Redesigning a nanobody against a DUF3887 domain-containing protein

The target is a DUF3887 domain-containing protein from Chryseobacterium, and the binder is a nanobody; residues are numbered sequentially along each chain as shown.

Target sequence: MKKFLLFFSLFFSAVVFAQSPEQKQILKETQSFMTFLEQKNYDKILEMSHPALTEKFEKQMMIDGFKMIFEGNDQFSMKLNPIADSAYKVSDVYKDGTSQYAFVSFPMNMEMTFKNQKFDADTKKMMVNMMEVQGMKAKFVNDSTLNISKLALTVALKDQSTNNQWKYINHDENNPFYTTIVPVEIIKSAKSYYSDLLLKQKENAN

Starting nanobody, the first reference: QVQLQESGGGLVQAGGSLRLSCAASGSLFFIFWMGWYRQAPGKQREFVAISMNNANFYAGSVKGRFTISRDNAKNTVYLQMNSLEPEDTAVYYCNVGELLRSYWGQGTQVTVSA

A model of the two together, with the target as the first chain:
């Protein structure tokens, strides 16, 4: 068994492509989001984010939104589970005129705990179905806590609108905090890249 | 399925007022925000007003003239637009946000004549 496995492994060569310094920077900066979130440092999260978020929307509005999504409110609590650094994947760096952009994917897993509420079996089934129709995986881990997961995609953008620095914004085609800021051609590219990632996930799972 | 029904658009003279409404129906999980955006021909869709976490926020260009309000029992958001100007001419879209997703209405035309 061991001799056969060692002999078999000698016939496989892996082609390893080195990541560029820009890809390494983009990965490192995207991974720092979890550090800032653990510290509840929403000012740092905004600083790494596309500056139009606070130019087109009030800063306090964005902070309140982040708190609601990542901590919850008086009706529910939210927890983003840790993401292993090795689970982040970066695309090639693309150019479109004077803009440079790339995509970072990572598995996002959140738990939503409803305060002072317990759901019966029929209600839990309805809530899971609503999330799954939206392209997310969901299950209740008890009568009050919903686990939600999806493959997330972040757009890294560097151009005049970002003061020629890499800035980040989550790809969500229906989210106005994204679709009113990012150029339509980059959104189209992100959509195509995301679709290819989902296809590759299905192929690898089979 | 979530459905958004906007109403209240139309033609008005400069200095006039309109009130938009948007009713959300269907299988909504939790509403995190309700808001209004607008798009003039050849321009990018832009933020107008949002109601989120019991607070209201406005774009600078409409602050003091427009007022957003909600009726949570009816899942309905309103936009009272006063002192309208020709630059306010646009299709106005309702947006309703859930946890990881938002929904858009089909839009209602507002036209402000000089």
């Amino acid at each position: 068994m061991k001799k056969f496995l060692l002999f078999f492994s000698l016939f496989f060569s892996a082609v390893v492509f080195a990541q560029s310094p820009e890809q390494k920077q983009i990965l490192k900066e995207t991974q720092s989001f979890m550090t800032f979130l653990e510290q509840k440092n929403y000012d740092k999260i905004l600083e790494m984010s596309h500056p139009a978020l606070t130019e087109k929307f009030e800063k306090q509005m964005m902070i309140d939104g982040f708190k609601m999504i990542f901590e919850g409110n008086d009706q529910f609590s939210m927890k983003l589970n840790p993401i292993a650094d090795s689970a982040y994947k970066v695309s090639d760096v693309y150019k479109d005129g004077t803009s440079q952009y790339a995509f970072v994917s990572f598995p996002m897993n959140m738990e939503m705990t409803f305060k002072n509420q317990k759901f019966d079996a029929d209600t839990k089934k309805m809530m899971v179905n609503m999330m799954e129709v939206q392209g997310m995986k969901a299950k209740f881990v008890n009568d009050s806590t919903l686990n939600i997961s999806k493959l997330a995609l972040t757009v890294a953008l560097k151009d005049q609108s970002t003061n020629n620095q890499w800035k980040y914004i989550n790809h969500d085609e229906n989210n106005p905090f994204y679709t009113t800021i990012v150029p339509v051609e980059i959104i189209k590219s992100a959509k195509s890249y995301y679709s290819d990632l989902l296809l590759k996930q299905k192929e690898n799972a089979n | 399925q979530v459905q958004l029904q906007e109403s209240g658009g139309g033609l008005v003279q400069a200095g006039g007022s309109l009130r938009l409404s948007c009713a959300a129906s269907g299988s909504l999980f939790f509403i995190f925000w309700m808001g209004w955006y607008r798009q003039a021909p050849g321009k990018q869709r832009e933020f107008v007003a949002i109601s989120m976490n019991n607070a209201n926020f406005y774009a600078g260009s409409v602050k003091g003239r427009f007022t957003i309000s909600r009726d949570n029992a009816k899942n309905t958001v309103y936009l009272q637009m006063n002192s309208l100007e020709p630059e306010d001419t646009a299709v106005y879209y309702c947006n309703v946000g859930e946890l990881l997703r938002s929904y858009w209405g089909q839009g209602t035309q507002v036209t402000v004549s000089a």

The structures and the rankings described here were all computed rather than measured, and any of them could be mistaken.

The first variant carried F57Y, in CDR2, and it ranked higher than the reference in silico. Phe57 had packed on the target's Glu58, Gln60 and Met61. Tyr57 kept Met61, reached Asp64 and formed a hydrogen bond with it. The added hydroxyl probably helped by giving an aromatic side chain a polar partner. Tyr57 was carried forward into the new reference.

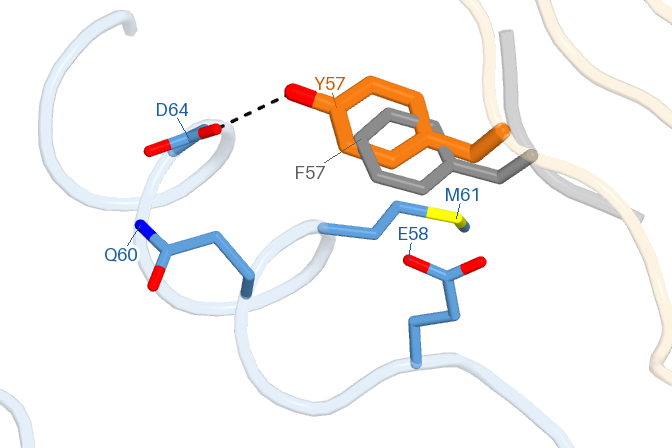
Close-up of F57Y, with the old side chain in gray, the new one in orange, and target residues Glu58, Gln60, Met61 and Asp64 in blue. In every panel, a dashed line is a polar contact in that particular model; the text counts only contacts that most of the models share.

The next variant combined F29P in CDR1 with R101S in CDR3, and by the model it ranked about level with the reference. Phe29 had packed on the target's Met112, Phe114, Met127, Met131 and Leu146, whereas Pro29 packed only on Met130. Arg101 had packed on Gln134, which Ser101 scarcely reached. The contacts do not explain why so much lost packing cost so little. The reference stayed as it was.

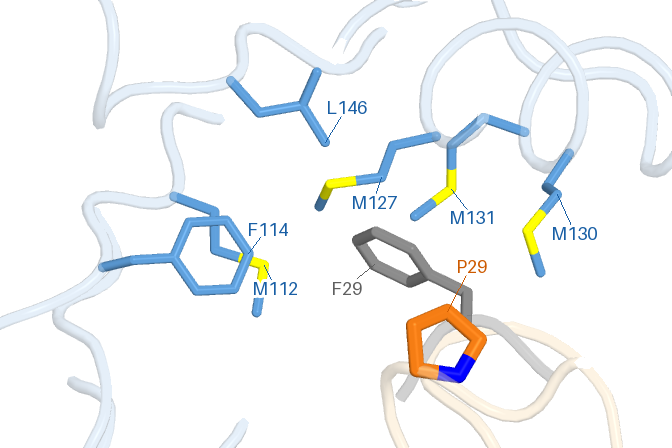
Close-up of F29P near target residues Met112, Phe114, Met127, Met130, Met131 and Leu146.

L28V, in CDR1, left the predicted ranking essentially unchanged. Leu28 had only grazed the target's Met130, and Val28 did the same, although neighboring Phe29 lost its packing on Leu146. Exchanging one nonpolar side chain for a slightly smaller one at the edge of the contact probably altered little. The reference was kept.

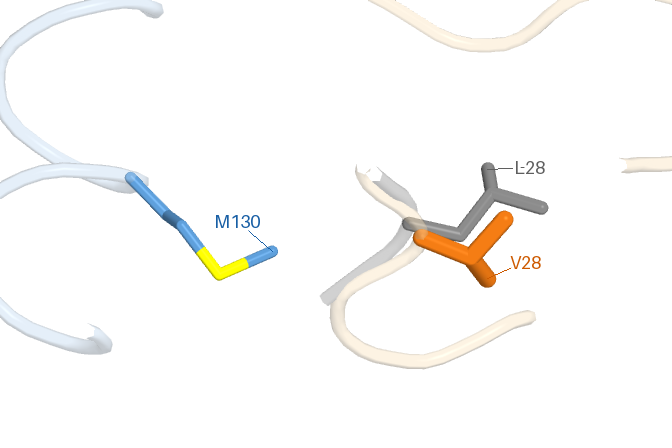
Close-up of L28V beside target residue Met130.

Y57E and Y58E, neighbors in CDR2, were tried together, and the variant ranked worse in silico. Tyr57 had packed on the target's Met61 and Asp64 and hydrogen-bonded to Asp64. Glu57 packed on Glu58 and Met61 instead, without that bond. Tyr58 had made only slight contact with Glu58, and Glu58 of the binder made no steady contact. Placing negative charge near the target's acidic residues was probably unfavorable. Neither replacement was kept.

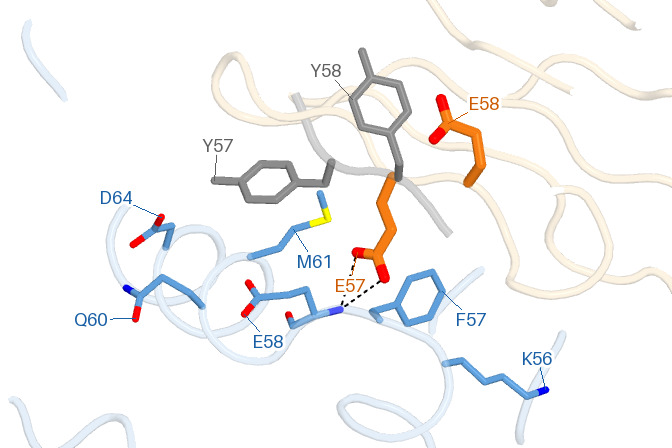
Close-up of Y57E and Y58E near target residues Lys56, Phe57, Glu58, Gln60, Met61 and Asp64.

F30R and F32R placed two arginines in CDR1, and this variant was far less likely to bind, by the model. Phe30 had packed on the target's Phe76 and Phe114; Arg30 kept Phe114 and hydrogen-bonded to Gln75 and Gln117. Arg32 still packed on Met68 and Phe76, as Phe32 had. The new hydrogen bonds evidently did not compensate, perhaps because charged side chains suit this largely nonpolar surface poorly. Both phenylalanines stayed in the reference.

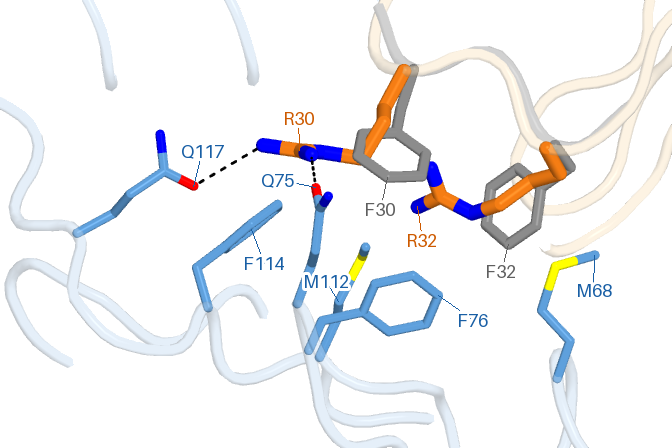
Close-up of F30R and F32R near target residues Met68, Gln75, Phe76, Met112, Phe114 and Gln117.

N53A, in CDR2, underperformed the reference in silico. Asn53 had packed on the target's Met68 and Asn73 and hydrogen-bonded to Asn73. Ala53 lost all of this and packed on Asp64 instead, while Trp104 gained a hydrogen bond to the backbone of Asn174. Alanine was probably too small to maintain the contact with Met68. Asn53 remained.

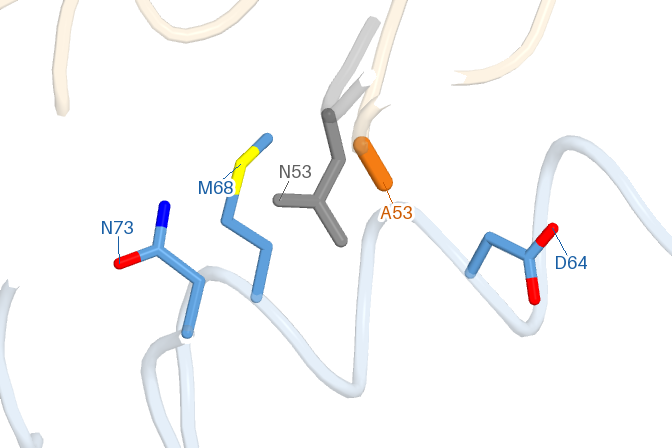
Close-up of N53A near target residues Asp64, Met68 and Asn73.

R101Y, in CDR3, made no appreciable difference to the predicted ranking. Arg101 and Tyr101 both packed on the target's Gln134. Phe29 exchanged contacts with Met131 and Leu146 for others with Met126 and Met130. The similar contact at position 101 is consistent with the similar result. The reference again stood.

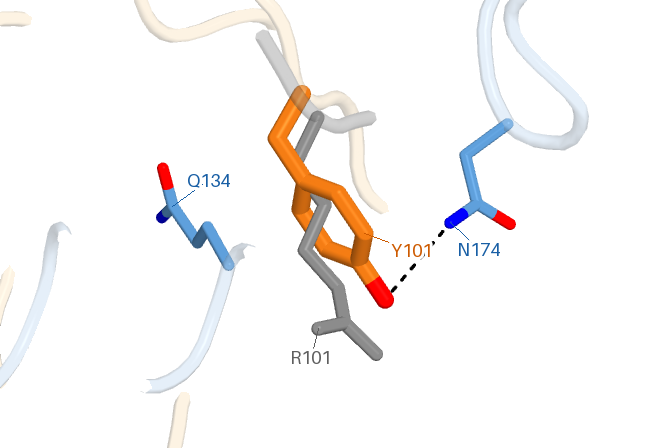
Close-up of R101Y near target residues Gln134 and Asn174.

F29P, Y57L and E98L were combined across all three CDRs, and the variant ranked far lower in silico. In the reference, Phe29 packed on a nonpolar cluster, Tyr57 hydrogen-bonded to the target's Asp64, and Glu98 hydrogen-bonded to Gln134. The model could not place the variant reliably, so its new contacts cannot be described. Leucine cannot replace either side-chain hydrogen bond, which may have contributed, but the three effects cannot be separated. None was adopted.

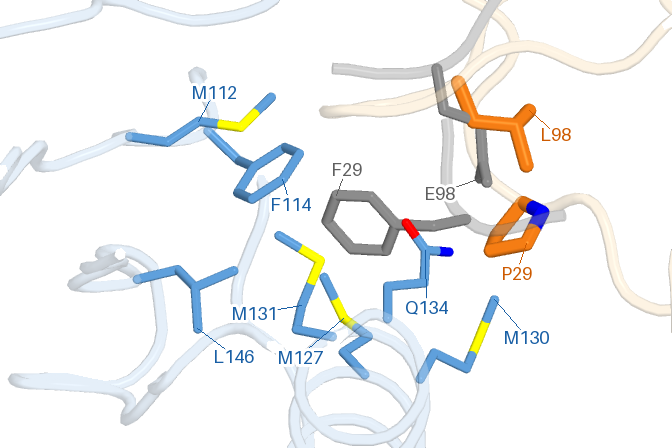
Close-up of F29P and E98L, with the variant laid onto the earlier design's pose, near target residues Met112, Phe114, Met127, Met130, Met131, Gln134 and Leu146.

Y57L was next paired with L99V, in CDR3, and the variant was again much less likely to bind, by the model. Tyr57 had contacted the target's Met61 and Asp64, while Leu99 had packed on Met78. Once more the predicted placement was too uncertain to interpret. Losing the tyrosine's hydroxyl and ring is a plausible cause, although this pair does not isolate it. The reference was unchanged.

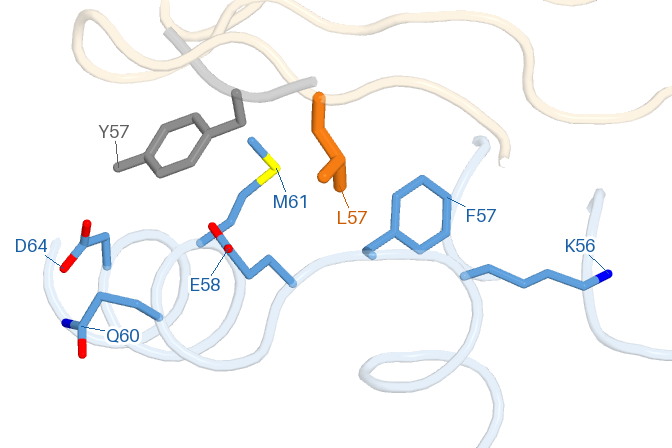
Close-up of Y57L near target residues Lys56, Phe57, Glu58, Gln60, Met61 and Asp64.

F30I in CDR1 and R101G in CDR3 were tried together, and the variant outperformed the reference in silico. Ile30 kept Phe30's packing on the target's Phe76 and Phe114 and added Gln75. Gly101 gave up Arg101's contact with Gln134. Nearby, Leu28 gained packing on Met126, Met127 and Met130. A compact nonpolar side chain probably suited position 30, but the pair's benefit cannot be divided. Both replacements entered the reference.

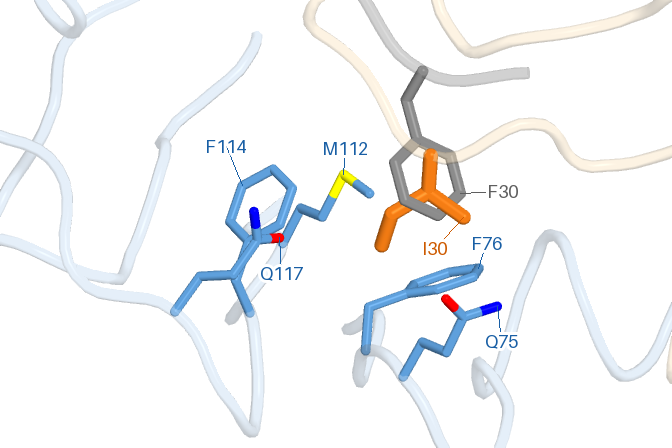
Close-up of F30I near target residues Gln75, Phe76, Met112, Phe114 and Gln117.

G97E, L99V and S102D, all in CDR3, formed the next variant, which ranked better by the model. Position 97 made no steady contact before or after. Val99 kept Leu99's packing on the target's Met112 but lost Met131 and Ile148, and Asp102 lost Ser102's hydrogen bonds to Asn174. The replaced positions therefore do not explain the gain. The pose also shifted: Phe29 newly packed on Phe119 and Thr123, and its backbone hydrogen-bonded to Gln117. All three replacements were carried forward together.

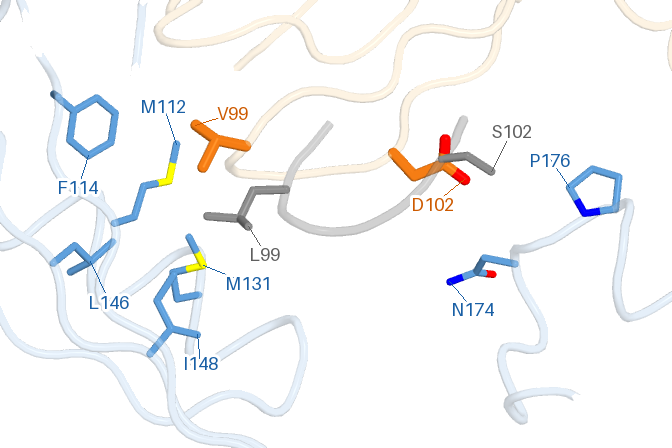
Close-up of L99V and S102D near target residues Met112, Phe114, Met131, Leu146, Ile148, Asn174 and Pro176.

F32I in CDR1 joined A55Y and Y57V in CDR2, and the variant ranked far worse in silico. Ile32 packed only on the target's Met68, where Phe32 had also reached Ile69, Phe76 and Met112. Tyr55 formed a new hydrogen bond to Asp64, while Val57 lost the one from Tyr57 and packed on Phe57, Met61 and Phe177. The pose shifted as well. Valine's lack of a ring and a hydroxyl may have mattered, but the three replacements were not separated. The reference was retained.

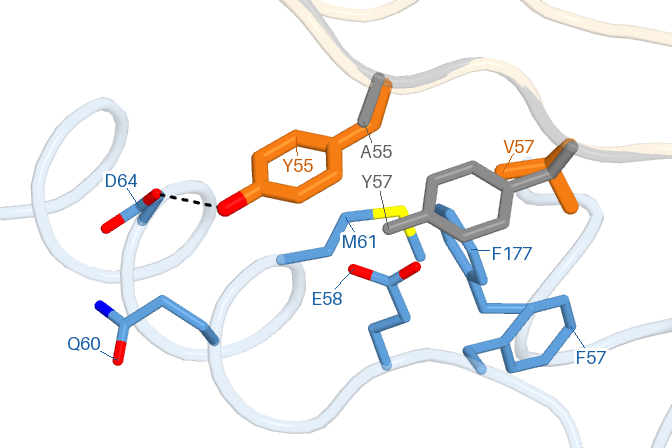
Close-up of Y57V and A55Y, with the old binder laid onto the new pose, near target residues Phe57, Glu58, Gln60, Met61, Asp64 and Phe177.

S27P and F32L in CDR1 were combined with N53E in CDR2, and this variant was more likely to bind than the reference, by the model. Ser27 had made no steady contact; Pro27 packed on the target's Met126 and Met130. Leu32 kept Met68 and Phe76 but lost Ile69 and Met112. Glu53 still packed on Met68, yet lost Asn53's hydrogen bond to Asn73 and sat near the like-charged Asp74. Proline's added nonpolar contact may have helped, though no single replacement can be credited. All three were kept.

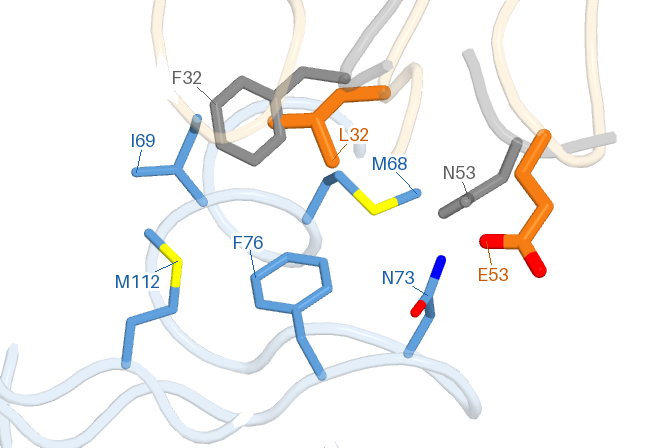
Close-up of F32L and N53E near target residues Met68, Ile69, Asn73, Phe76 and Met112.

E53M and Y57M, both in CDR2, gave a variant that ranked far below the reference in silico. Met53 lost the packing on the target's Met68 and only skimmed Asn73. Met57 packed on Phe57 and Met61, losing Tyr57's contacts with Glu58 and Gln60 and its hydrogen bond to Asp64. Methionine is nonpolar but cannot supply tyrosine's polar contact, a likely part of the loss. The reference kept Glu53 and Tyr57.

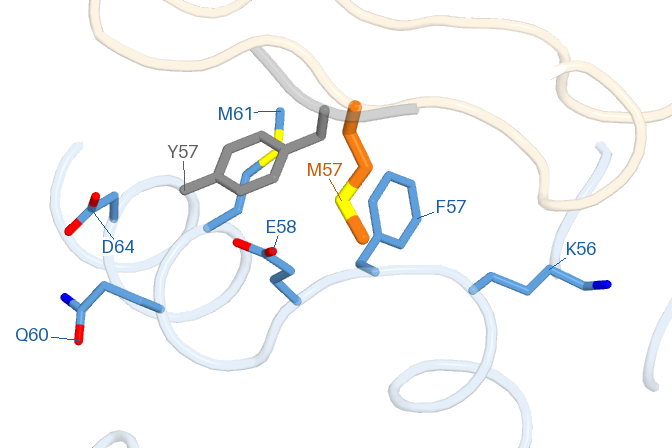
Close-up of Y57M near target residues Lys56, Phe57, Glu58, Gln60, Met61 and Asp64.

Y57L was then tested alone, and the predicted ranking again fell sharply. Leu57 packed on the target's Phe57 and Met61 but lost Glu58, Gln60 and the hydrogen bond to Asp64. Around it, Phe47 and Ile50 lost their packing on Met61. With no other replacement present, the drop can be assigned to this position; the missing ring and hydroxyl are the likely reason. Tyr57 stayed.

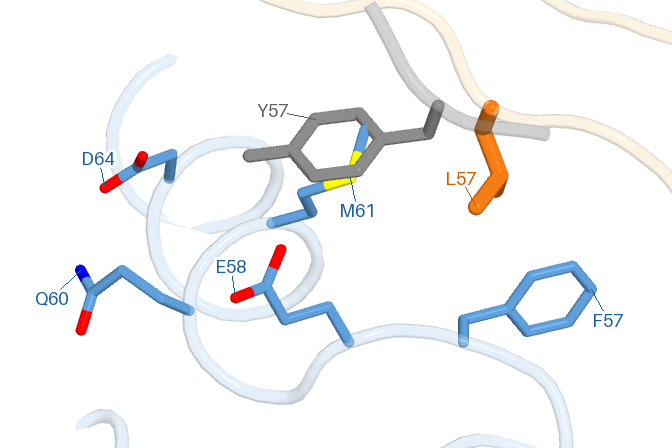
Close-up of Y57L near target residues Phe57, Glu58, Gln60, Met61 and Asp64.

L100E, D102G and Y103R, clustered at the end of CDR3, produced a variant that substantially underperformed the reference in silico. Leu100 had packed on the target's Met127, Met130 and Met131; Glu100 kept only Met131 and added Gln134. Gly102 lost the backbone hydrogen bond to Gln134, while Arg103 gained a hydrogen bond to that residue. The pose shifted, and Phe29 lost Phe119 and Thr123. A charge among methionines was probably costly, though the three effects remain entangled. The reference was not changed.

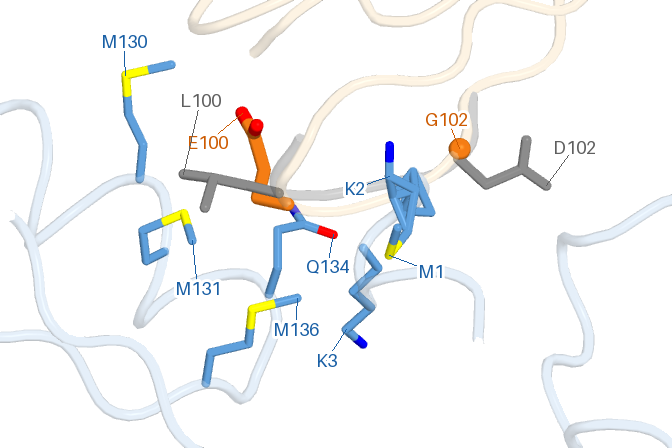
Close-up of L100E and D102G, with the old binder laid onto the new pose, near target residues Met1, Lys2, Lys3, Met130, Met131, Gln134 and Met136.

The best design overall was therefore the variant that introduced S27P, F32L and N53E. It also carried F57Y, F30I, R101G, G97E, L99V and S102D, and it ranked far better than the starting nanobody, by the model.

Final nanobody: QVQLQESGGGLVQAGGSLRLSCAASGPLFIILWMGWYRQAPGKQREFVAISMENANYYAGSVKGRFTISRDNAKNTVYLQMNSLEPEDTAVYYCNVEEVLGDYWGQGTQVTVSA

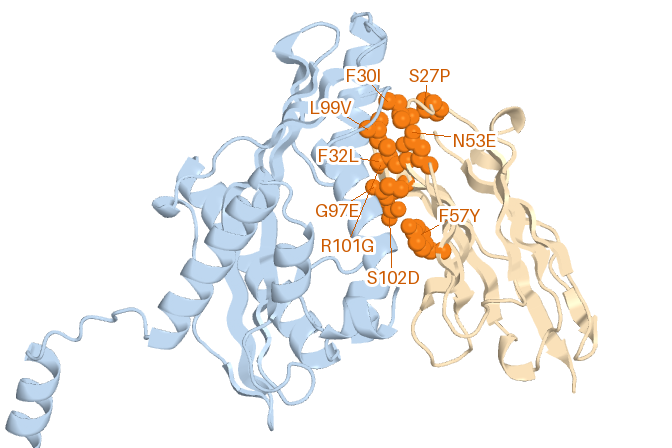
The whole final complex, with the target in pale blue, the binder in pale orange, and the side chains that differ from the start shown as orange spheres.

For this target, the predictions most clearly favor tyrosine at binder position 57, where an aromatic ring meets Met61 and a hydroxyl can pair with Asp64. Phenylalanine ranked lower, leucine alone far lower, and glutamate, valine and methionine also fared badly in combinations. A hydrogen bond to Asp64 from position 55 did not rescue the variant that lacked Tyr57.

The CDR1 surface, built largely from methionines and phenylalanines, appears to favor nonpolar side chains: isoleucine at 30, leucine at 32 and, less certainly, proline at 27. Paired arginines at 30 and 32 are best avoided. Position 29 packs widely in the final model, yet proline was tolerated there in one pairing. In CDR3, nonpolar residues at 99 and 100 suit the neighboring methionines, and a charge at 100 is a doubtful choice. Position 53 seems to need enough size to pack on Met68; alanine was too small, while glutamate's benefit remains uncertain because of its company and nearby Asp74. Position 101 tolerated several side chains, so it offers freedom rather than a clear preference.